Scientist: The target is a YCII-related domain-containing protein from the Terrabacteria group: MNQWLYRFTPGPRPELARGEGWTEADELVAAAHGEYLREAAEDGTVIMAGRSQDGVGPAMVVFAAADEADARAFMEGDPFVSSGLFGAELHPYRVAFWSNPAE

The starting nanobody, numbered sequentially like the target, is: QVQLQESGGGLVQPGGSLRLSCAASGRISRIVYGSWFRQAPGKEREFVATASFTDGSTFYADSVQGRFTVSRDNAKNTVYLQMNSLKPEDTAVYYCAIDDEYNLSLFKFYWGQGTQVTVSS

The two are predicted to dock like this:
Amino acid sequence: MNQWLYRFTPGPRPELARGEGWTEADELVAAAHGEYLREAAEDGTVIMAGRSQDGVGPAMVVFAAADEADARAFMEGDPFVSSGLFGAELHPYRVAFWSNPAE
Amino acid sequence: QVQLQESGGGLVQPGGSLRLSCAASGRISRIVYGSWFRQAPGKEREFVATASFTDGSTFYADSVQGRFTVSRDNAKNTVYLQMNSLKPEDTAVYYCAIDDEYNLSLFKFYWGQGTQVTVSS
Repeated sequence: MNQWLYRFTPGPRPELARGEGWTEADELVAAAHGEYLREAAEDGTVIMAGRSQDGVGPAMVVFAAADEADARAFMEGDPFVSSGLFGAELHPYRVAFWSNPAE
Repeated sequence: QVQLQESGGGLVQPGGSLRLSCAASGRISRIVYGSWFRQAPGKEREFVATASFTDGSTFYADSVQGRFTVSRDNAKNTVYLQMNSLKPEDTAVYYCAIDDEYNLSLFKFYWGQGTQVTVSS
């Protein structure tokens, strides 16, 4: 199956990426976003999702989808994207190397 | 329900030292990273340092490399910042940020309320 990457881009409130200005409604979207990715990782759709710990590297999701239409539907289904809190950019991707988790 | 409390800030002369602490409490799963950020008046919050709770490895912003040391205590859910050779440009509110194993939000750390560090003669 083809592999894809989306990276998050700033939304209309860029301070959210710095941890500032989160309302209770925003927190509910964040919880839904986390559950969306957790479930997709559990079923094997999401290969990895993560963010930098220094606040300047990307937040991104690498995942499997059959074609661009399915990939875009998955990206746009992420509550952070569908709510408009953040934007995202979709790219075709190749996971060229993967280390197996050590025991 | 995660609570973070920074302490150890204050007023110090240039060349002096301070040690910051950040204790995490409440409903926390296993912490994976503890980090320090800072925000000077009129500037955006910027990264200072991070420590892995998994193996103790560290990473620093260039501006503090060699002067600051970040560390952690897994048993106390606490991250520390030892700040030596302080300069006036280190003056800022210092914020603790914690990322635990099950924080599912890609953009939200758990943040403290901040502690003021002022370096002036």

Colleague: All structures and outcomes here are computed predictions, and none is an experimental measurement.

Scientist: What does Asp99Tyr do? The binder's Asp99, in CDR3, forms a salt bridge with the target's Arg51 and a hydrogen bond to its Gln53.

Colleague: Predicted affinity falls, and the variant has no reliable pose. Tyrosine is bulkier and neutral, so it probably fails to replace the charge pairing.

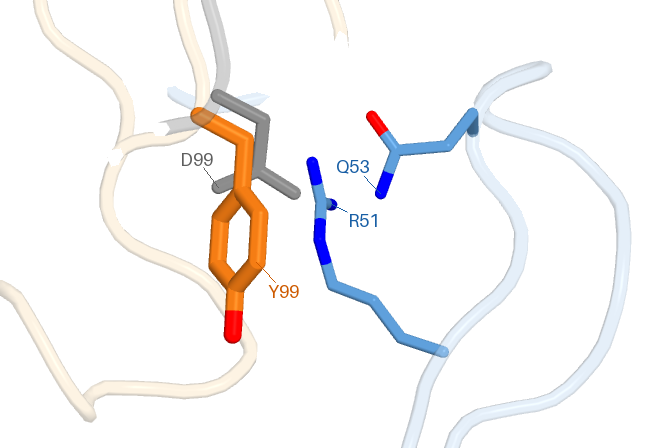
Asp99Tyr beside the target's Arg51 and Gln53, with the old side chain gray, the new one orange and target residues blue. Here and below, any dashes link polar atoms that lie close in one sampled model; the text goes by what most predictions agree on, which may be fewer bonds.

Scientist: And Leu106Phe? This CDR3 leucine packs against the target's Phe8, His33, Leu37 and Gly50, and its backbone hydrogen-bonds to His33 and Arg51.

Colleague: It ranks about level, so the starting design remains the incumbent. The ring adds contacts with the target's Ala49, Ala59 and Val61, but the His33 hydrogen bond goes, as does a salt bridge from the binder's Glu44 to the target's Arg18. Gains and losses may cancel.

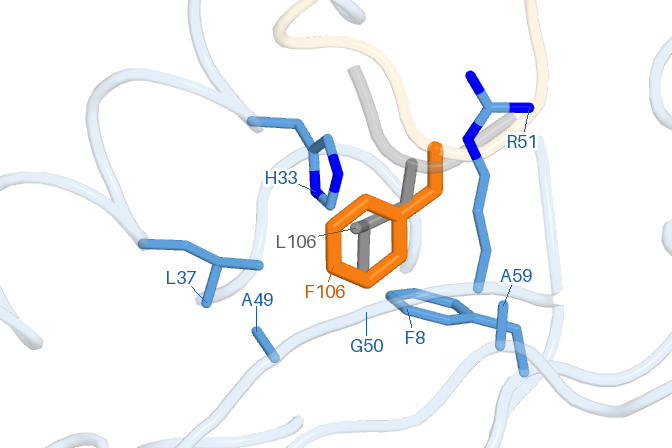
Leu106Phe among the target's Phe8, His33, Leu37, Ala49 and Ala59.

Scientist: Also in CDR3, Leu104 lies against the target's Gly34 and Arg38. What about Leu104Thr?

Colleague: Predicted affinity hardly moves. Threonine only grazes the target's His33 and Gly34, while the binder's Phe107 gains contact with the target's Trp22. The leucine's packing seems dispensable.

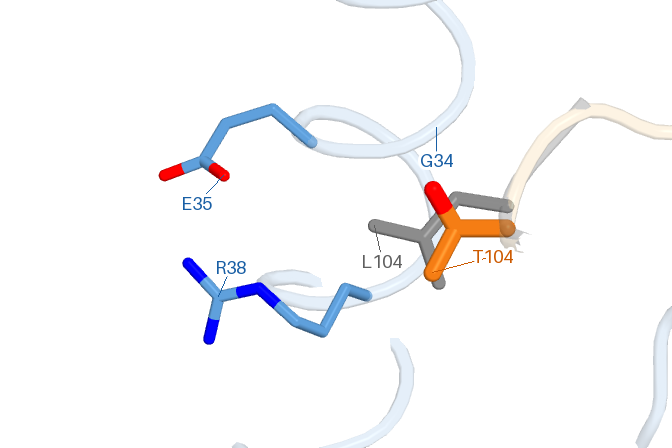
Leu104Thr near the target's Gly34, Glu35 and Arg38.

Scientist: Does Leu104Asp change anything, putting a charge beside that same Arg38?

Colleague: The predicted effect is neutral. Aspartate forms a salt bridge with Arg38, and the backbone of the binder's Ser105 gains a hydrogen bond to the target's Arg51. The new ion pair may only repay the cost of shedding water.

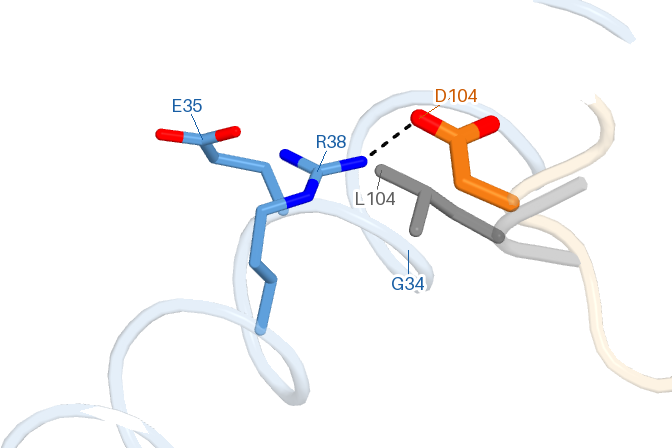
Leu104Asp with the target's Gly34, Glu35 and Arg38.

Scientist: The binder's Asn103, in CDR3, just brushes the target's Arg51. How does Asn103Ser fare?

Colleague: It ranks alongside the incumbent. Serine is equally peripheral, which may explain why. The Ser105 backbone bond appears here too, again without a clear benefit.

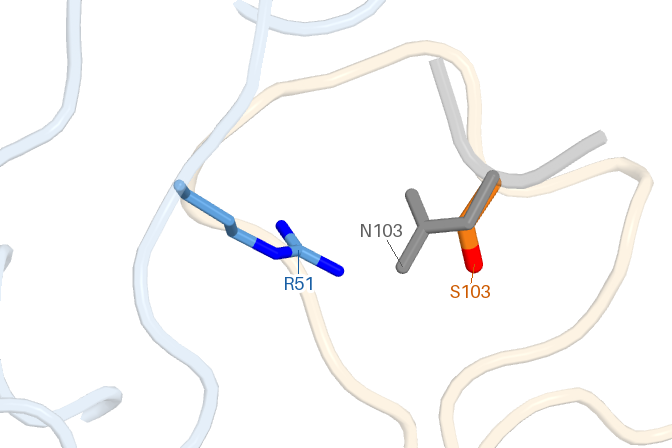
Asn103Ser next to the target's Arg51.

Scientist: What happens with Leu106Arg, replacing the leucine between the target's Phe8 and Leu37?

Colleague: It is predicted to weaken binding, and the complex cannot be placed with confidence. Burying a positive charge in a largely nonpolar pocket, close to the target's Arg51, is probably costly.

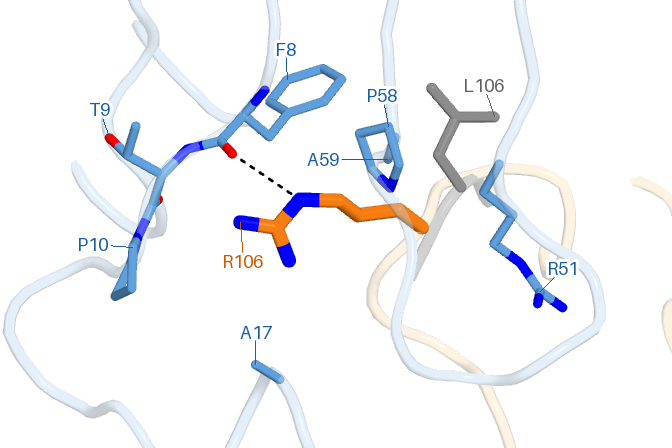
Leu106Arg with the target's Phe8, Ala17, Arg51 and Ala59.

Scientist: Would Leu104Met matter, at the contact with the target's Gly34 and Arg38?

Colleague: Predicted affinity stays much the same. Methionine keeps only the Gly34 contact, and the Ser105 backbone bond turns up again. With polar, acidic and hydrophobic replacements all tolerated, this side chain probably contributes little.

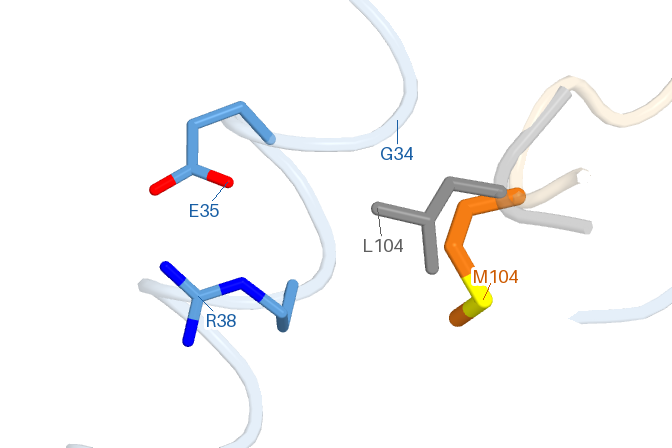
Leu104Met beside the target's Gly34, Glu35 and Arg38.

Scientist: And Leu106Lys, in the pocket lined by the target's Phe8, His33 and Leu37?

Colleague: The variant ranks lower, with no dependable pose. Lysine is slimmer than arginine, but it likely meets the same difficulty of burying a charge.

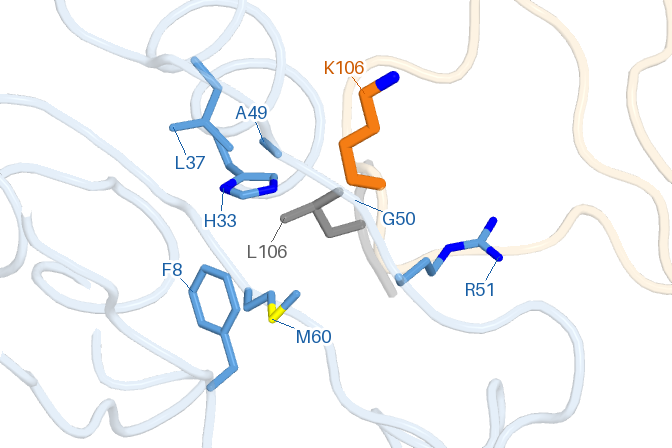
Leu106Lys among the target's Phe8, His33, Leu37 and Arg51.

Scientist: Next along CDR3, Phe107 contacts the target's Phe8, Ala17, Ala59, Phe80 and Phe86. What does Phe107Pro give?

Colleague: The predicted effect is negative, and the binder's placement becomes uncertain. Proline is probably too short to reach those aromatic rings, and its rigid backbone could distort the loop.

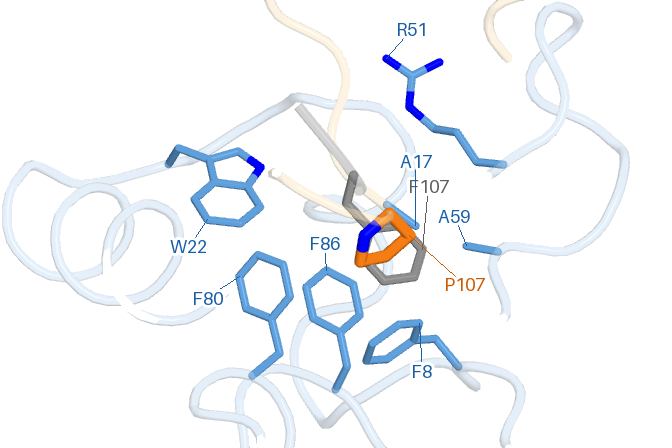
Phe107Pro with the target's Phe8, Trp22, Phe80 and Phe86.

Scientist: How about Asp99Gly, removing the side chain that holds the target's Arg51 and Gln53?

Colleague: Predicted affinity falls, and no trustworthy pose emerges. Since glycine adds no bulk, crowding alone is unlikely to explain this position's sensitivity. The missing carboxylate fits both replacements.

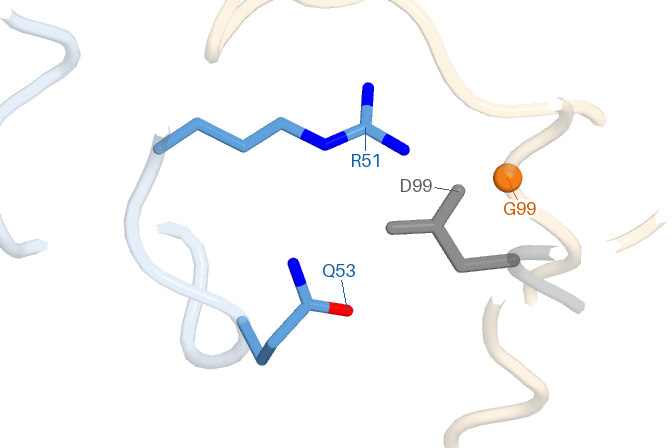
Asp99Gly near the target's Arg51 and Gln53.

Scientist: Then what of Asp99Asn, with a similar shape facing Arg51 and Gln53?

Colleague: It ranks lower and also lacks a credible pose. Asparagine can still hydrogen-bond but is uncharged, which points to the salt bridge as the feature that matters.

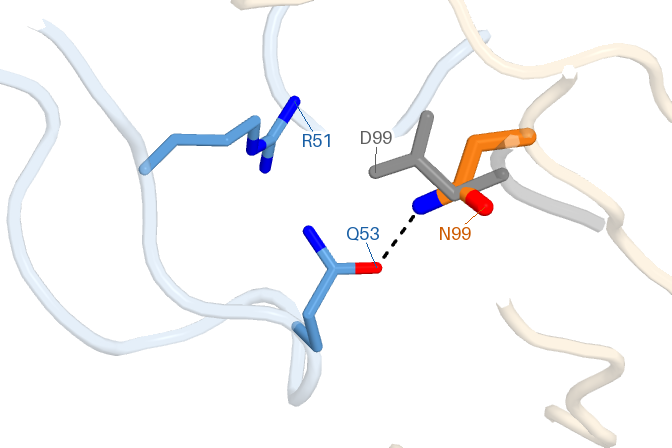
Asp99Asn facing the target's Arg51 and Gln53.

Scientist: What does Phe107Met do to the packing around the target's Phe8, Phe80 and Phe86?

Colleague: It is predicted to strengthen binding, and this variant becomes the incumbent. Methionine keeps those aromatic contacts while losing Ala17 and Ala59. The Ser105 backbone bond forms, and the target's Arg18 trades its contacts with the binder's Glu44 for packing against the framework's Trp111. A flexible hydrophobic chain may fit among the rings more comfortably, though the contacts alone don't establish that.

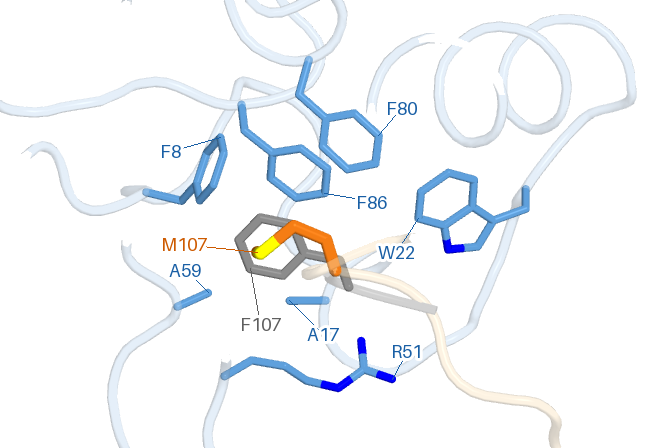
Phe107Met among the target's Phe8, Ala17, Ala59, Phe80 and Phe86.

Scientist: With Met107 in place, Leu106 touches the target's Ala49 as well as its earlier partners. How does Leu106Thr compare?

Colleague: Predicted affinity falls sharply, leaving the pose unresolved. Threonine is short and polar, so it probably underfills the pocket. Avoiding charge appears insufficient here, as the tolerated residues are both large and hydrophobic.

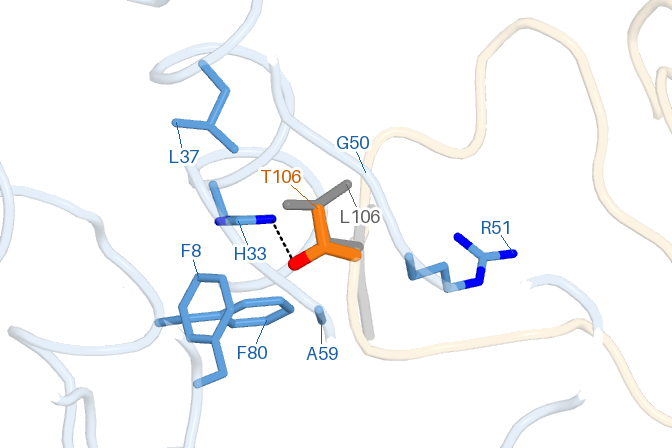
Leu106Thr with the target's Phe8, His33, Leu37 and Gly50.

Scientist: The binder's Phe109, in CDR3, rests on the target's Arg51 and Gln53. What about Phe109Ile?

Colleague: The ranking is essentially unchanged, so Phe109 stays. Isoleucine touches Arg51 but not Gln53, and the binder's Lys108 loses a backbone hydrogen bond to Arg51. An aromatic ring seems optional here.

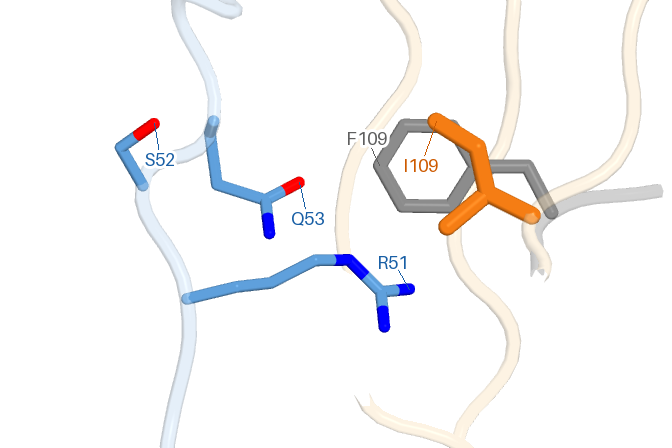
Phe109Ile beside the target's Arg51, Ser52 and Gln53.

Scientist: And Ser105Asn? That CDR3 serine meets the target's Arg51 through its backbone.

Colleague: The predicted effect is positive, and Asn105 joins Met107 in the incumbent. It keeps the backbone bond and reaches the target's Phe80, a plausible source of the gain. Nearby, the binder's Leu106 loses contact with Ala49, and its Lys108 gains packing against the target's Gly19 while losing it against Glu27.

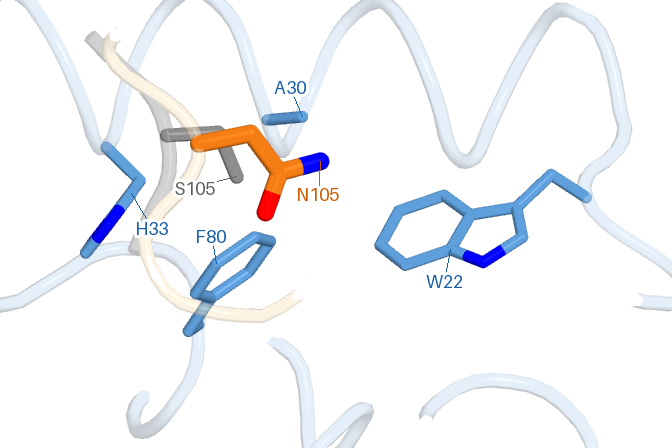
Ser105Asn near the target's Trp22, Ala30, His33 and Phe80.

Scientist: How does Leu106Arg behave in this background, where the leucine still packs against the target's Phe8, His33, Leu37 and Gly50?

Colleague: It ranks far lower, with no convincing pose. The substitutions on either side apparently do nothing to make the pocket accept a charge.

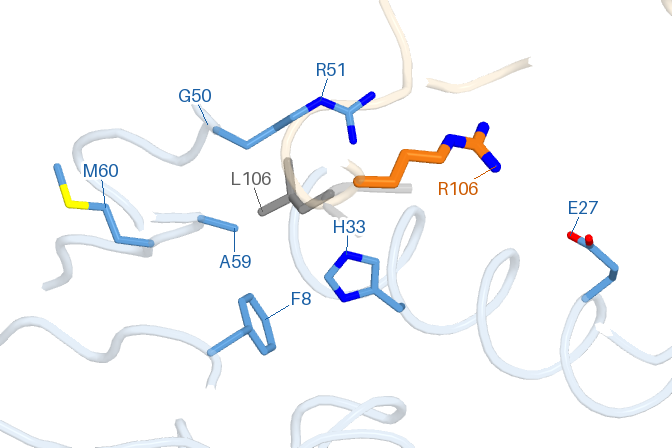
Leu106Arg laid onto the earlier design's pose, with the target's Phe8, His33, Gly50 and Arg51.

Scientist: Lys108, in CDR3, packs against the target's Gly19 and Trp22, forms a salt bridge with Glu27 and hydrogen-bonds to Arg51 through its backbone. What does Lys108Arg do?

Colleague: Predicted affinity rises, so Arg108 is carried forward with Asn105 and Met107. Its partners are the same, so they don't explain the gain. The flat guanidinium group might pair better with Glu27 or lie better against Trp22.

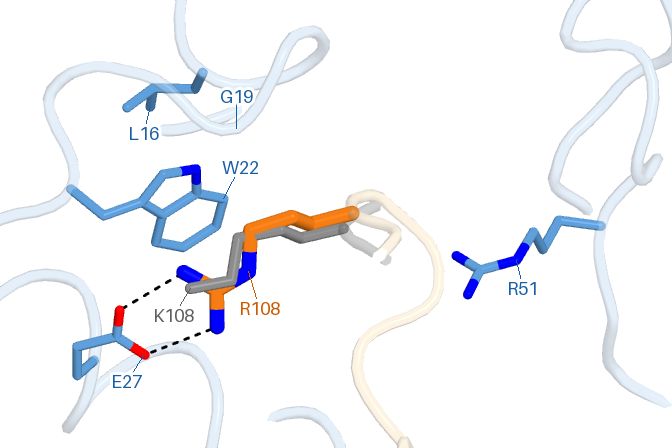
Lys108Arg among the target's Gly19, Trp22, Glu27 and Arg51.

Scientist: And Asp99Tyr on this incumbent? The aspartate still pairs with the target's Arg51, and both packs against and hydrogen-bonds to Gln53.

Colleague: It is predicted to weaken binding greatly, and the pose is again unreliable. The changes elsewhere in CDR3 seem unable to make up for losing the acid.

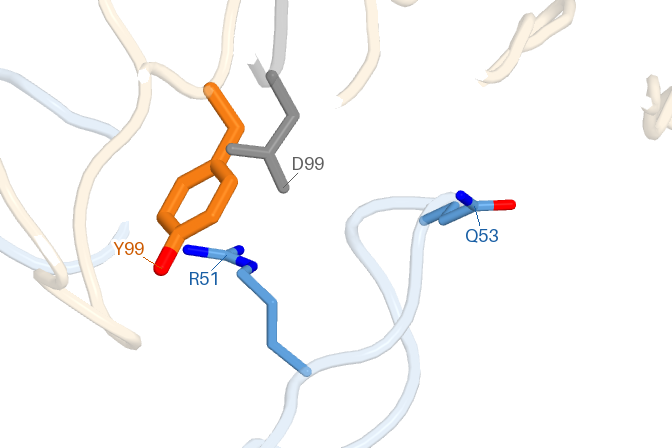
Asp99Tyr with the target's Arg51 and Gln53.

Scientist: Which design comes out best overall?

Colleague: Ser105Asn + Phe107Met + Lys108Arg ranks far higher than the start, with moderate confidence in its predicted interface. Its sequence is: QVQLQESGGGLVQPGGSLRLSCAASGRISRIVYGSWFRQAPGKEREFVATASFTDGSTFYADSVQGRFTVSRDNAKNTVYLQMNSLKPEDTAVYYCAIDDEYNLNLMRFYWGQGTQVTVSS

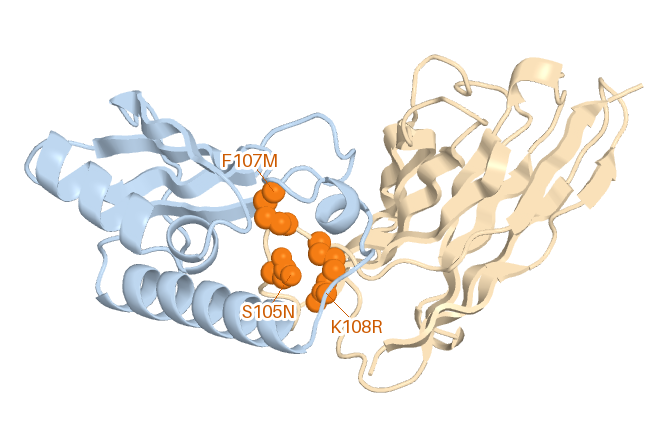
The final complex, with the target pale blue, the binder pale orange and side chains that differ from the start as orange spheres.

Scientist: So what does this target want from a binder?

Colleague: The predictions favor a CDR3 that combines charge pairing with hydrophobic packing. They call for aspartate at binder position 99, against the target's Arg51 and Gln53, and a large hydrophobe, leucine or phenylalanine, at 106 beside Phe8, His33 and Leu37. They prefer methionine at 107 among the target's Phe8, Phe80 and Phe86, asparagine at 105 near Phe80, and arginine at 108 by Glu27 and Trp22.

Binder positions 103, 104 and 109 tolerate the replacements tried. The binder's Tyr33, Phe37, Arg45, Phe47 and Trp111 also contact the target, but their importance is untested. The predictions argue against losing the negative charge at 99, placing a positive or small polar residue at 106, and putting proline at 107.